# Mutating an antibody Fv against a peptidase M1 domain

The target was the peptidase M1 alanyl aminopeptidase C-terminal domain-containing protein from Burkholderiales.

Target sequence: MAVAIEHPAFKMNNPNRVRSVIHAFCLNNPASFHQADGSGYAFCAESVLALDPINPQVAARLARGLDRWRHFAQPYQGHMLSALKQVAACETLSADVKEVVSKALAS

Starting Fv, numbered sequentially along each chain: VH: QVQLVESGGGVVQPGRSLRLSCAASGFTFSDHHMHWVRQAPGKGLEWVAVIFRFGFAQYYTDSVKGRFTISRDNSKNTLYLQMNTLRAEDTAVYYCARASNNIKYGGLSGLDVWGKGTTVTVSS VL: DIQMTQSPSSLSASVGDRVTITCRASQSYRNTLNWYQQKPGKAPKLLIYAIDRLQSGVPSRFSGSGSGTDFTLTISSLQPEDFATYYCQQSNLFFLTFGGGTKVEIK

Predicted complex (target, then binder):
């Protein structure tokens, strides 16, 4: 899927603006976020992991974009689960993000 | 054997274009974000760009945005850097570098594999 | 956004000396500081990641430490192969910044 190449978050050179656009992409842009190949969910997971050392509260908010994974059909459900597991595997995760992903995986 | 090999460097005039390639082998290329890092003669390291393992997200240092395009072809295990409107200050050795995907530390564990570099010289 | 000040810019040392190199970041981020070694004519090599984690294959005489904005690379007993330039590197989201480098030369 090449549609994400033109998204502002993907071509910006200002980290503060990138932070805001990532948040909007993952939480407020369901058409682009929910890709059948799982690329949006993987990007969300990578963004959570990149944000967590900078601002754990913002990173935790992003991670909540994956909370309702059980409510989605395949292949979306499996890709969202994989993204959650990727975040959860990080041993240096903040308490904020750890709480969100642990609850999502338990529910 | 994990390896990155850059090619496509050369001597070009200002305003011209050049395309760099980086061939990856010995690892699952599509599992890793990839970077370009450059080093001007006698100077330190300068990060240039990153592309995500899925290819849809790219970020650039300020001085190259709008002129350089990072891309990848996961089916060919190849990273690219298209350099347009070259300037004298773009003269450098360009390194292809692999980001670690160490799950324990969130994939921000640094650039764990580097190519030997390819030289770009921009002069009239 | 992130500025990295590395000191000293160069130093001369003898085999067996304890060498300390410092890196100061303009902003504090958890577990995002890496160290690289570069020998003349060669590509950089990752030494330390996540402030204090030793990369596979790196000798135990190398160690990293630090917190907040101040970080240190230490070589406990300098060996002939350690004469090189050392760089620190930090990231803000996906944007990387290198320090100016510290050249370690033979006395």
């Amino acid at each position: 899927m090449a549609v994400a190449i033109e998204h502002p978050a993907f071509k910006m050179n200002n980290p503060n603006r990138v932070r805001s656009v990532i948040h909007a992409f993952c939480l407020n842009n369901p058409a682009s976020f929910h890709q059948a190949d799982g690329s949006g969910y993987a990007f969300c997971a990578e963004s959570v992991l990149a944000l967590d050392p900078i601002n754990p509260q913002v990173a935790a908010r992003l991670a909540r974009g994956l909370d309702r994974w059980r409510h989605f059909a395949q292949p979306y459900q499996g890709h969202m689960l994989s993204a959650l597991k990727q975040v959860a595997a990080c041993e240096t995760l903040s308490a904020d993000v750890k709480e969100v992903v642990s609850k999502a995986l338990a529910s | 054997q994990v390896q990155l090999v850059e090619s496509g460097g050369g001597v070009v005039q200002p305003g011209r274009s050049l395309r760099l390639s980086c061939a990856a082998s010995g690892f699952t290329f599509s599992d890793h974000h990839m970077h370009w890092v450059r080093q001007a003669p006698g100077k330190g390291l300068e990060w240039v760009a990153v592309i995500f393992r899925f290819g849809f997200a790219q970020y650039y240092t300020d001085s190259v945005k709008g002129r350089f395009t990072i891309s990848r072809d996961n089916s060919k295990n190849t990273l690219y850097l298209q350099m347009n409107t070259l300037r004298a200050e773009d003269t450098a050795v360009y390194y292809c570098a692999r980001a670690s995907n160490n799950i324990k530390y969130g994939g921000l564990s640094g650039l764990d594999v580097w190519g030997k570099g390819t030289t770009v010289t921009v002069s009239s | 956004d992130i500025q990295m000040t590395q000191s000293p810019s160069s130093l001369s040392a003898s085999v067996g000396d304890r060498v300390t190199i410092t890196c100061r970041a303009s902003q504090s981020y958890r577990n995002t500081l890496n160290w690289y070694q570069q020998k003349p004519g060669k590509a950089p090599k990752l030494l330390i990641y996540a402030i204090d984690r030793l990369q596979s294959g790196v000798p135990s005489r190398f160690s990293g430490s630090g917190s907040g904005t101040d970080f240190t690379l230490t070589i406990s007993s300098l060996q002939p192969e350690d004469f090189a330039t050392y760089y620190c590197q930090q990231s803000n989201l996906f944007f990387l910044t290198f320090g100016g480098g510290t050249k370690v030369e033979i006395k």

All structures were predicted, and each change in rank reflects a model's assessment of the variant's interface, not a measurement.

## Heavy G55L

Heavy G55L ranked higher than the starting design and became the reference, the design on which later variants were built and judged. The CDR-H2 glycine had made no lasting contact. Leucine packed against target I5, F25, S39 and F43 and formed a backbone hydrogen bond with I5, while heavy Q58 and Y60 gained backbone bonds to target M12. Covering this largely hydrophobic patch probably helped seat the loop.

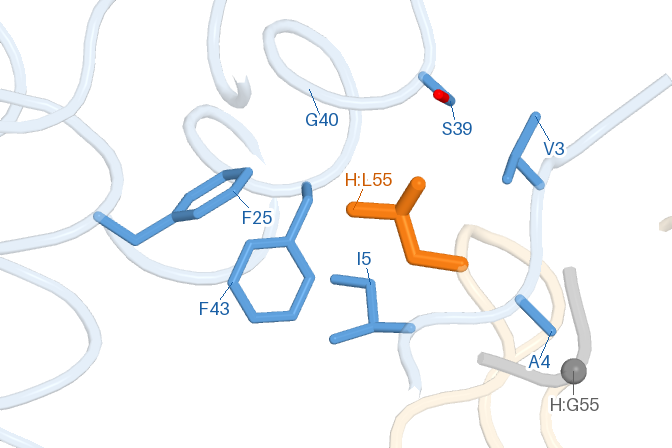
Heavy G55L, with the old residue in gray, the new in orange, and target residues including I5, F25 and F43 in blue. Here and below, any dashes link polar atoms that lie close in one sampled model; the description keeps to bonds found in a majority of the models.

## Heavy L55V + light L93G

Heavy L55V + light L93G ranked far lower than the reference. Valine kept target I5 and F43 but no longer reached F25 or S39, and the backbone bonds to target I5 and M12 disappeared. In CDR-L3, glycine gave up leucine's packing against target V18, R19, I22, A50 and L51. This variant alone could not apportion the loss.

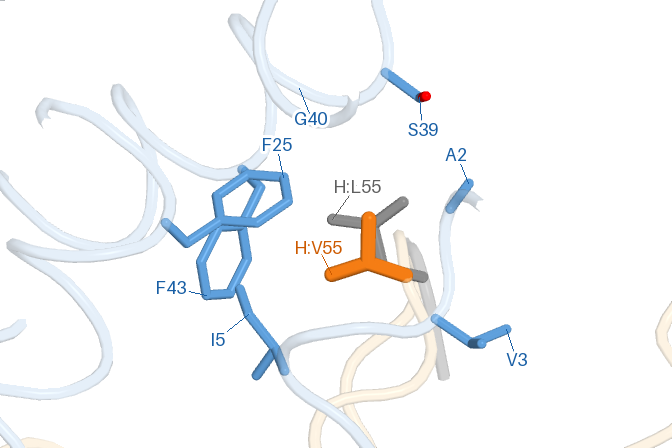
Heavy L55V beside target I5, F25, S39 and F43.

## Light N92F + L93Q

With light N92F + L93Q, the design ranked lower. Phenylalanine kept the contact with target P15 and added I54. Glutamine hydrogen-bonded to the target P15 backbone but lost V18, R19, I22 and A50. A polar amide may have suited this mostly nonpolar surface poorly, although neither mutation was tested alone.

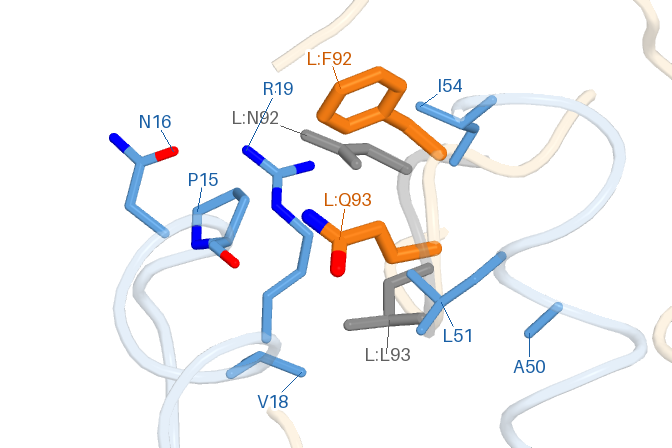
Light N92F + L93Q near target P15, L51 and I54.

## Light N31D

Light N31D also ranked lower. Both asparagine and aspartate at this CDR-L1 position only grazed target T92, and nothing was lost elsewhere. The added negative charge may have been unfavorable, but the contacts did not explain the drop.

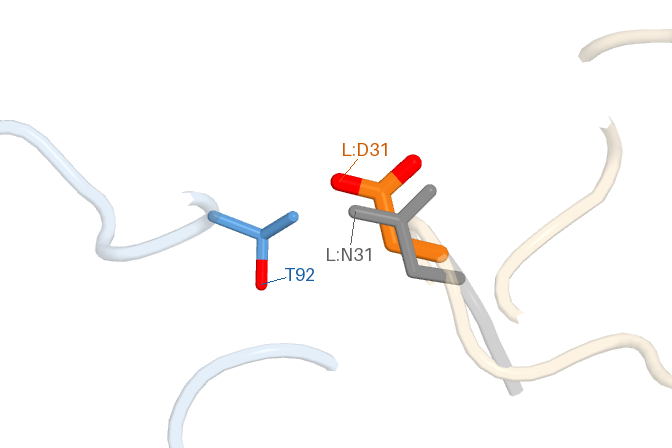
Light N31D next to target T92.

## Light N31G

Light N31G ranked about level with the reference and was not kept. Glycine lost the faint contact with target T92, while heavy L55 and Y59 picked up target F10 and A9, respectively. The asparagine side chain apparently contributed little.

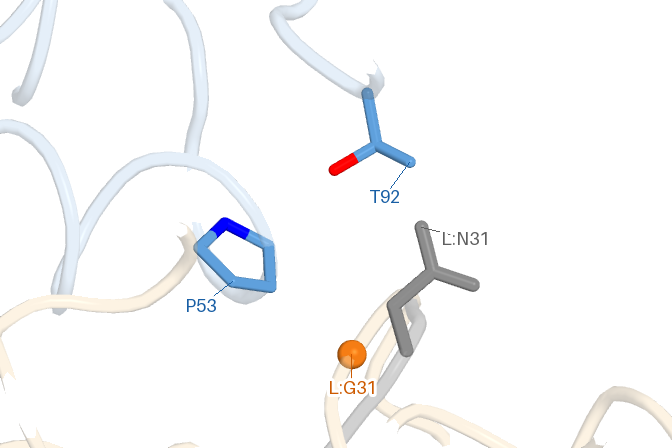
Light N31G with target P53 and T92.

## Heavy I103V + light F94A

The variant carrying heavy I103V + light F94A ranked far lower. In the reference, heavy I103 in CDR-H3 lay against target L49 and Q86, and light F94 in CDR-L3 against target I22, S47 and A50. The variant could not be placed reliably on the target, so its contacts were unknown. Trimming one or both hydrophobic side chains plausibly removed an anchor.

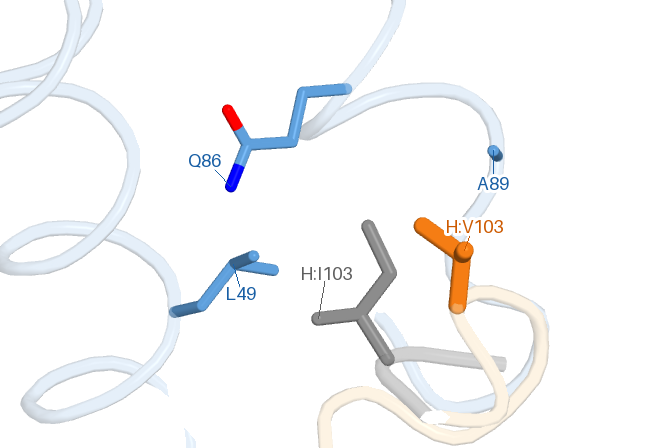
Heavy I103V with target L49, Q86 and A89.

## Heavy G107E + light N31P

Combining heavy G107E + light N31P gave a lower rank. The CDR-H3 glycine had only brushed target L49; glutamate packed against target A50 but brought its negative charge close to E46. Proline made no stable contact, and neighboring light R30 lost its hydrogen bond to the target D52 backbone. Charge repulsion, a constrained CDR-L1 or both could have been responsible.

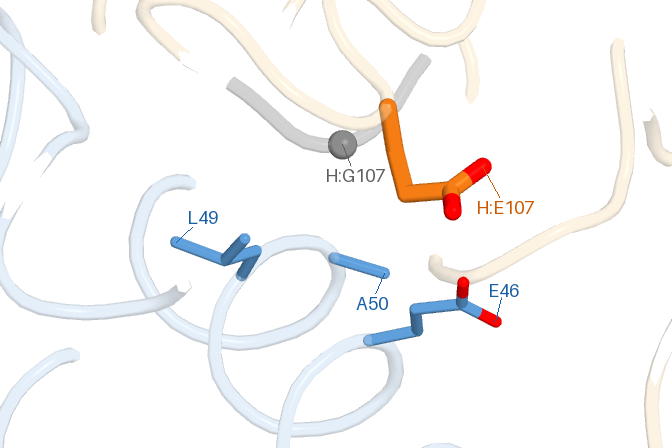
Heavy G107E near target E46, L49 and A50.

## Heavy F56Y + Y59G

Heavy F56Y + Y59G left the rank essentially unchanged, and the reference stayed. Heavy position 56 shifted from target A4 to I5. Glycine at heavy 59 gave up packing against target M12 and V18, and heavy Y60 lost its backbone bond to M12. The ring at heavy 59 seemed dispensable, unless the other mutation compensated.

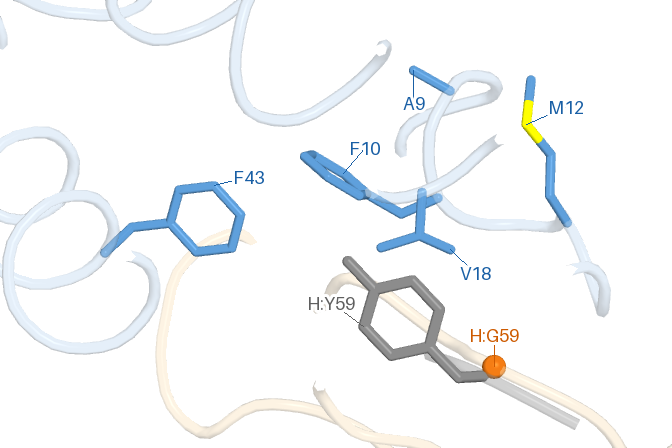
Heavy Y59G beside target F10, M12 and V18.

## Heavy F54S + F56N

Heavy F54S + F56N ranked higher and joined G55L in the reference. Heavy F54 had rested against target A42 and E46. Serine kept A42, added F43 and hydrogen-bonded to E46, while heavy H33 exchanged its own bond to E46 for packing. At heavy 56, asparagine gave up target A4 and only skimmed I5. A small hydroxyl may have suited the carboxylate better than a phenyl ring did, though the two mutations were not separated.

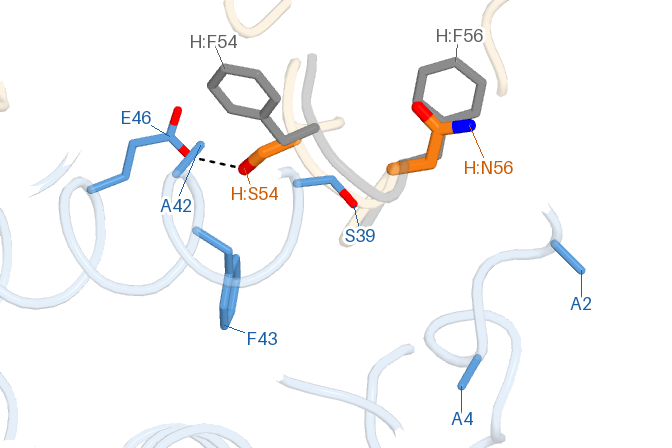
Heavy F54S + F56N with target A4, A42, F43 and E46.

## Heavy L108Y + light L93W

Against the updated reference, heavy L108Y + light L93W ranked lower. Tyrosine in CDR-H3 scarcely reached target A50, which leucine had packed against. Tryptophan kept target A50 and L51 but traded V18 and R19 for M12. Heavy Q58 and Y60 lost their backbone bonds to the target loop containing F10 and M12, suggesting that the bulky indole may have disturbed it.

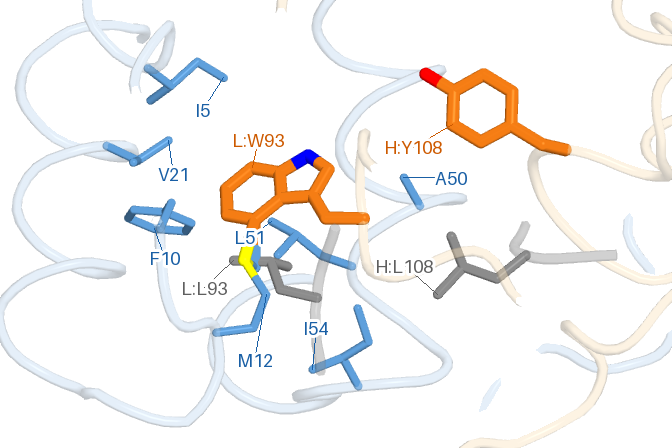
Heavy L108Y + light L93W near target M12, A50 and L51.

## Heavy G107P + light R30S

Heavy G107P + light R30S lowered the rank too. Proline gained packing against target L49. Light R30 had formed a salt bridge with target D52 and hydrogen bonds to the backbones of D52, P53 and T92, whereas serine merely brushed P53 and I54. Losing this polar network was a likely cause, though proline may have contributed.

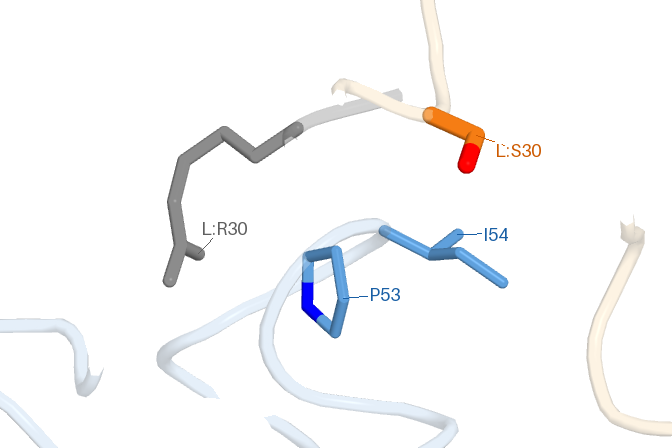
Light R30S beside target P53 and I54.

## Heavy L108F + light L93G

The pair heavy L108F + light L93G ranked higher and was carried forward. Phenylalanine lost target A50 and found no stable partner. Glycine gave up packing against target V18, R19, A50 and L51, leaving only glancing contacts. Those losses did not explain the gain, but elsewhere light F94 reached target V18, heavy Y60 packed against target K11, and the heavy G106 backbone bonded to target T92. The loops may have settled more favorably. Light L93G had also appeared in a far lower-ranking variant, so its value could not be judged apart from the accompanying mutations.

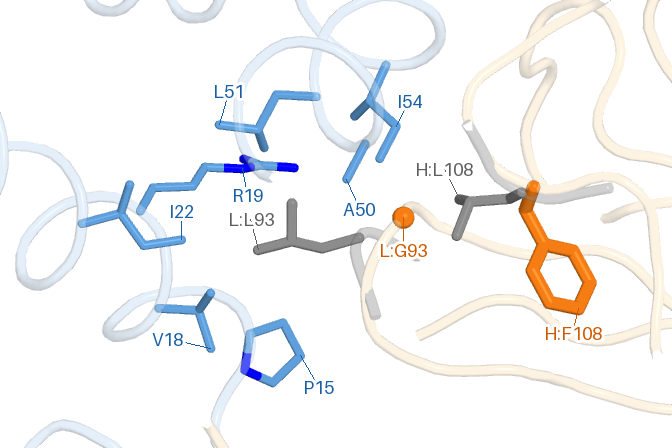
Heavy L108F + light L93G with target V18, A50, L51 and I54.

## Heavy L55V

On its own, heavy L55V ranked lower than the new reference. Valine retained target S39 and F43 but fell short of F25, and heavy R53 and S54 lost packing against the target helix bearing A42, F43 and E46. Leucine's extra reach appeared to support its neighbors as well.

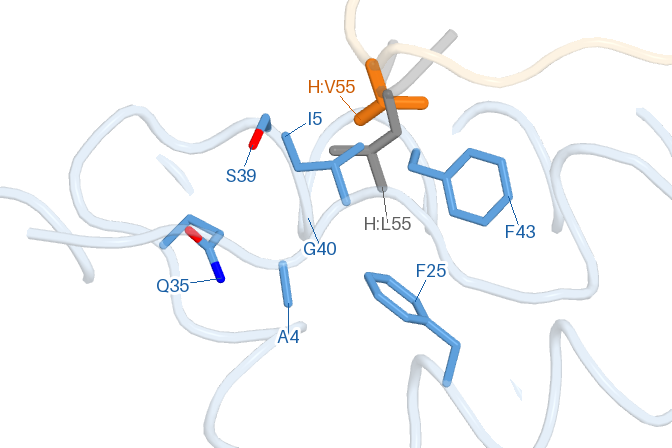
Heavy L55V near target F25, S39 and F43.

## Heavy F52Y + N56K

Introducing heavy F52Y + N56K produced a lower rank. Tyrosine contacted target F43 and E46, as phenylalanine had. Unlike asparagine, lysine reached target F25, S39 and F43 and hydrogen-bonded to Q35, but heavy L55 lost F25. Lysine may have competed with leucine for the same patch, although a cost from the new hydroxyl could not be excluded.

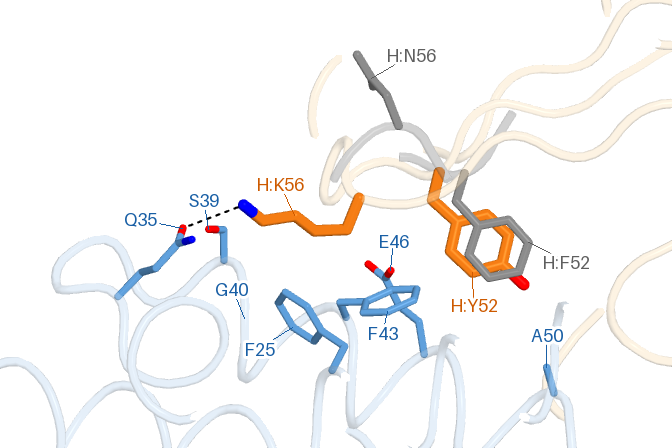
Heavy F52Y + N56K with target F25, Q35, F43 and E46.

## Heavy L55R

Heavy L55R ranked lower. Arginine held none of leucine's contacts with target F25, S39 and F43, and heavy R53 and S54 again lost packing. Length alone did not suffice, presumably because a charged group is costly to bury against this nonpolar patch.

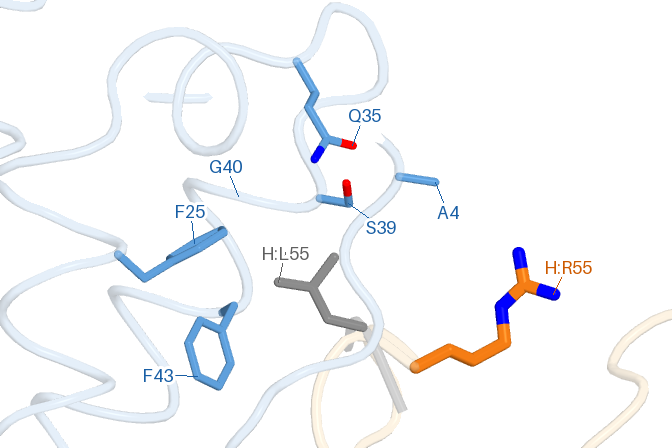
Heavy L55R with target F25, S39 and F43.

## Heavy Y105V

With heavy Y105V, the variant ranked lower and the reference stood. The CDR-H3 tyrosine had packed against target T92 and bonded to it through its backbone; valine only grazed C90 and T92. Heavy I103 also lost target L49 while gaining A89. The larger side chain probably helped hold CDR-H3 along this target loop.

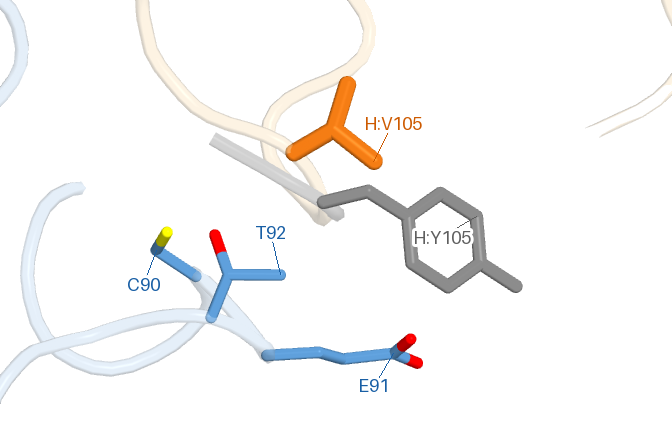
Heavy Y105V beside target C90, E91 and T92.

## Heavy F54S + G55L + F56N + L108F + light L93G

The best design carried heavy F54S + G55L + F56N + L108F + light L93G. It ranked far higher than the start, and its interface was predicted with confidence.

Final sequence: VH: QVQLVESGGGVVQPGRSLRLSCAASGFTFSDHHMHWVRQAPGKGLEWVAVIFRSLNAQYYTDSVKGRFTISRDNSKNTLYLQMNTLRAEDTAVYYCARASNNIKYGGFSGLDVWGKGTTVTVSS VL: DIQMTQSPSSLSASVGDRVTITCRASQSYRNTLNWYQQKPGKAPKLLIYAIDRLQSGVPSRFSGSGSGTDFTLTISSLQPEDFATYYCQQSNGFFLTFGGGTKVEIK

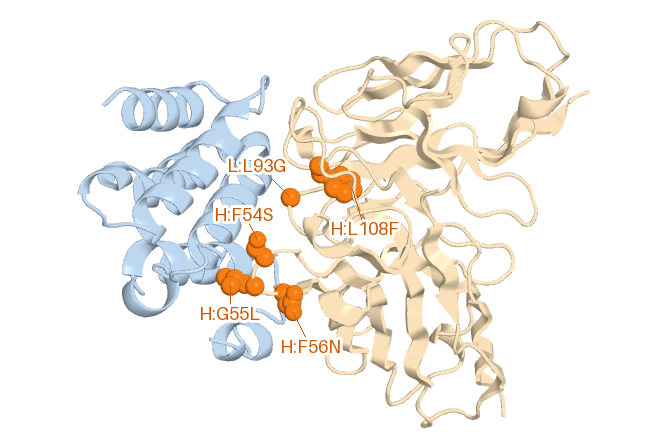
The final complex, with the target in pale blue, the binder in pale orange and the side chains that differ from the start as orange spheres.

## What the predictions favored

In CDR-H2, the predictions favored leucine at heavy 55, a hydrophobic side chain long enough to span target F25 and F43; glycine, valine and arginine all ranked lower. Target E46 was met by a positive charge at heavy 53 and a small hydrogen-bond donor at heavy 54, while the backbones of heavy Q58 and Y60 paired with the target loop from F10 to M12.

Elsewhere, they favored tyrosine over valine at heavy 105, against target T92. Paired mutations suggested, less directly, keeping arginine at light 30 for target D52, isoleucine at heavy 103 for target L49, and a large hydrophobic side chain at light 94 for target I22 and A50. Glycine at light 93 was favored together with phenylalanine at heavy 108.

The predictions argued against shortening or charging heavy 55 and against aspartate at light 31. More tentatively, they disfavored an acid near target E46, lysine at heavy 56, and glutamine or tryptophan at light 93. New contacts did not by themselves mean stronger predicted binding, particularly when established ones were displaced.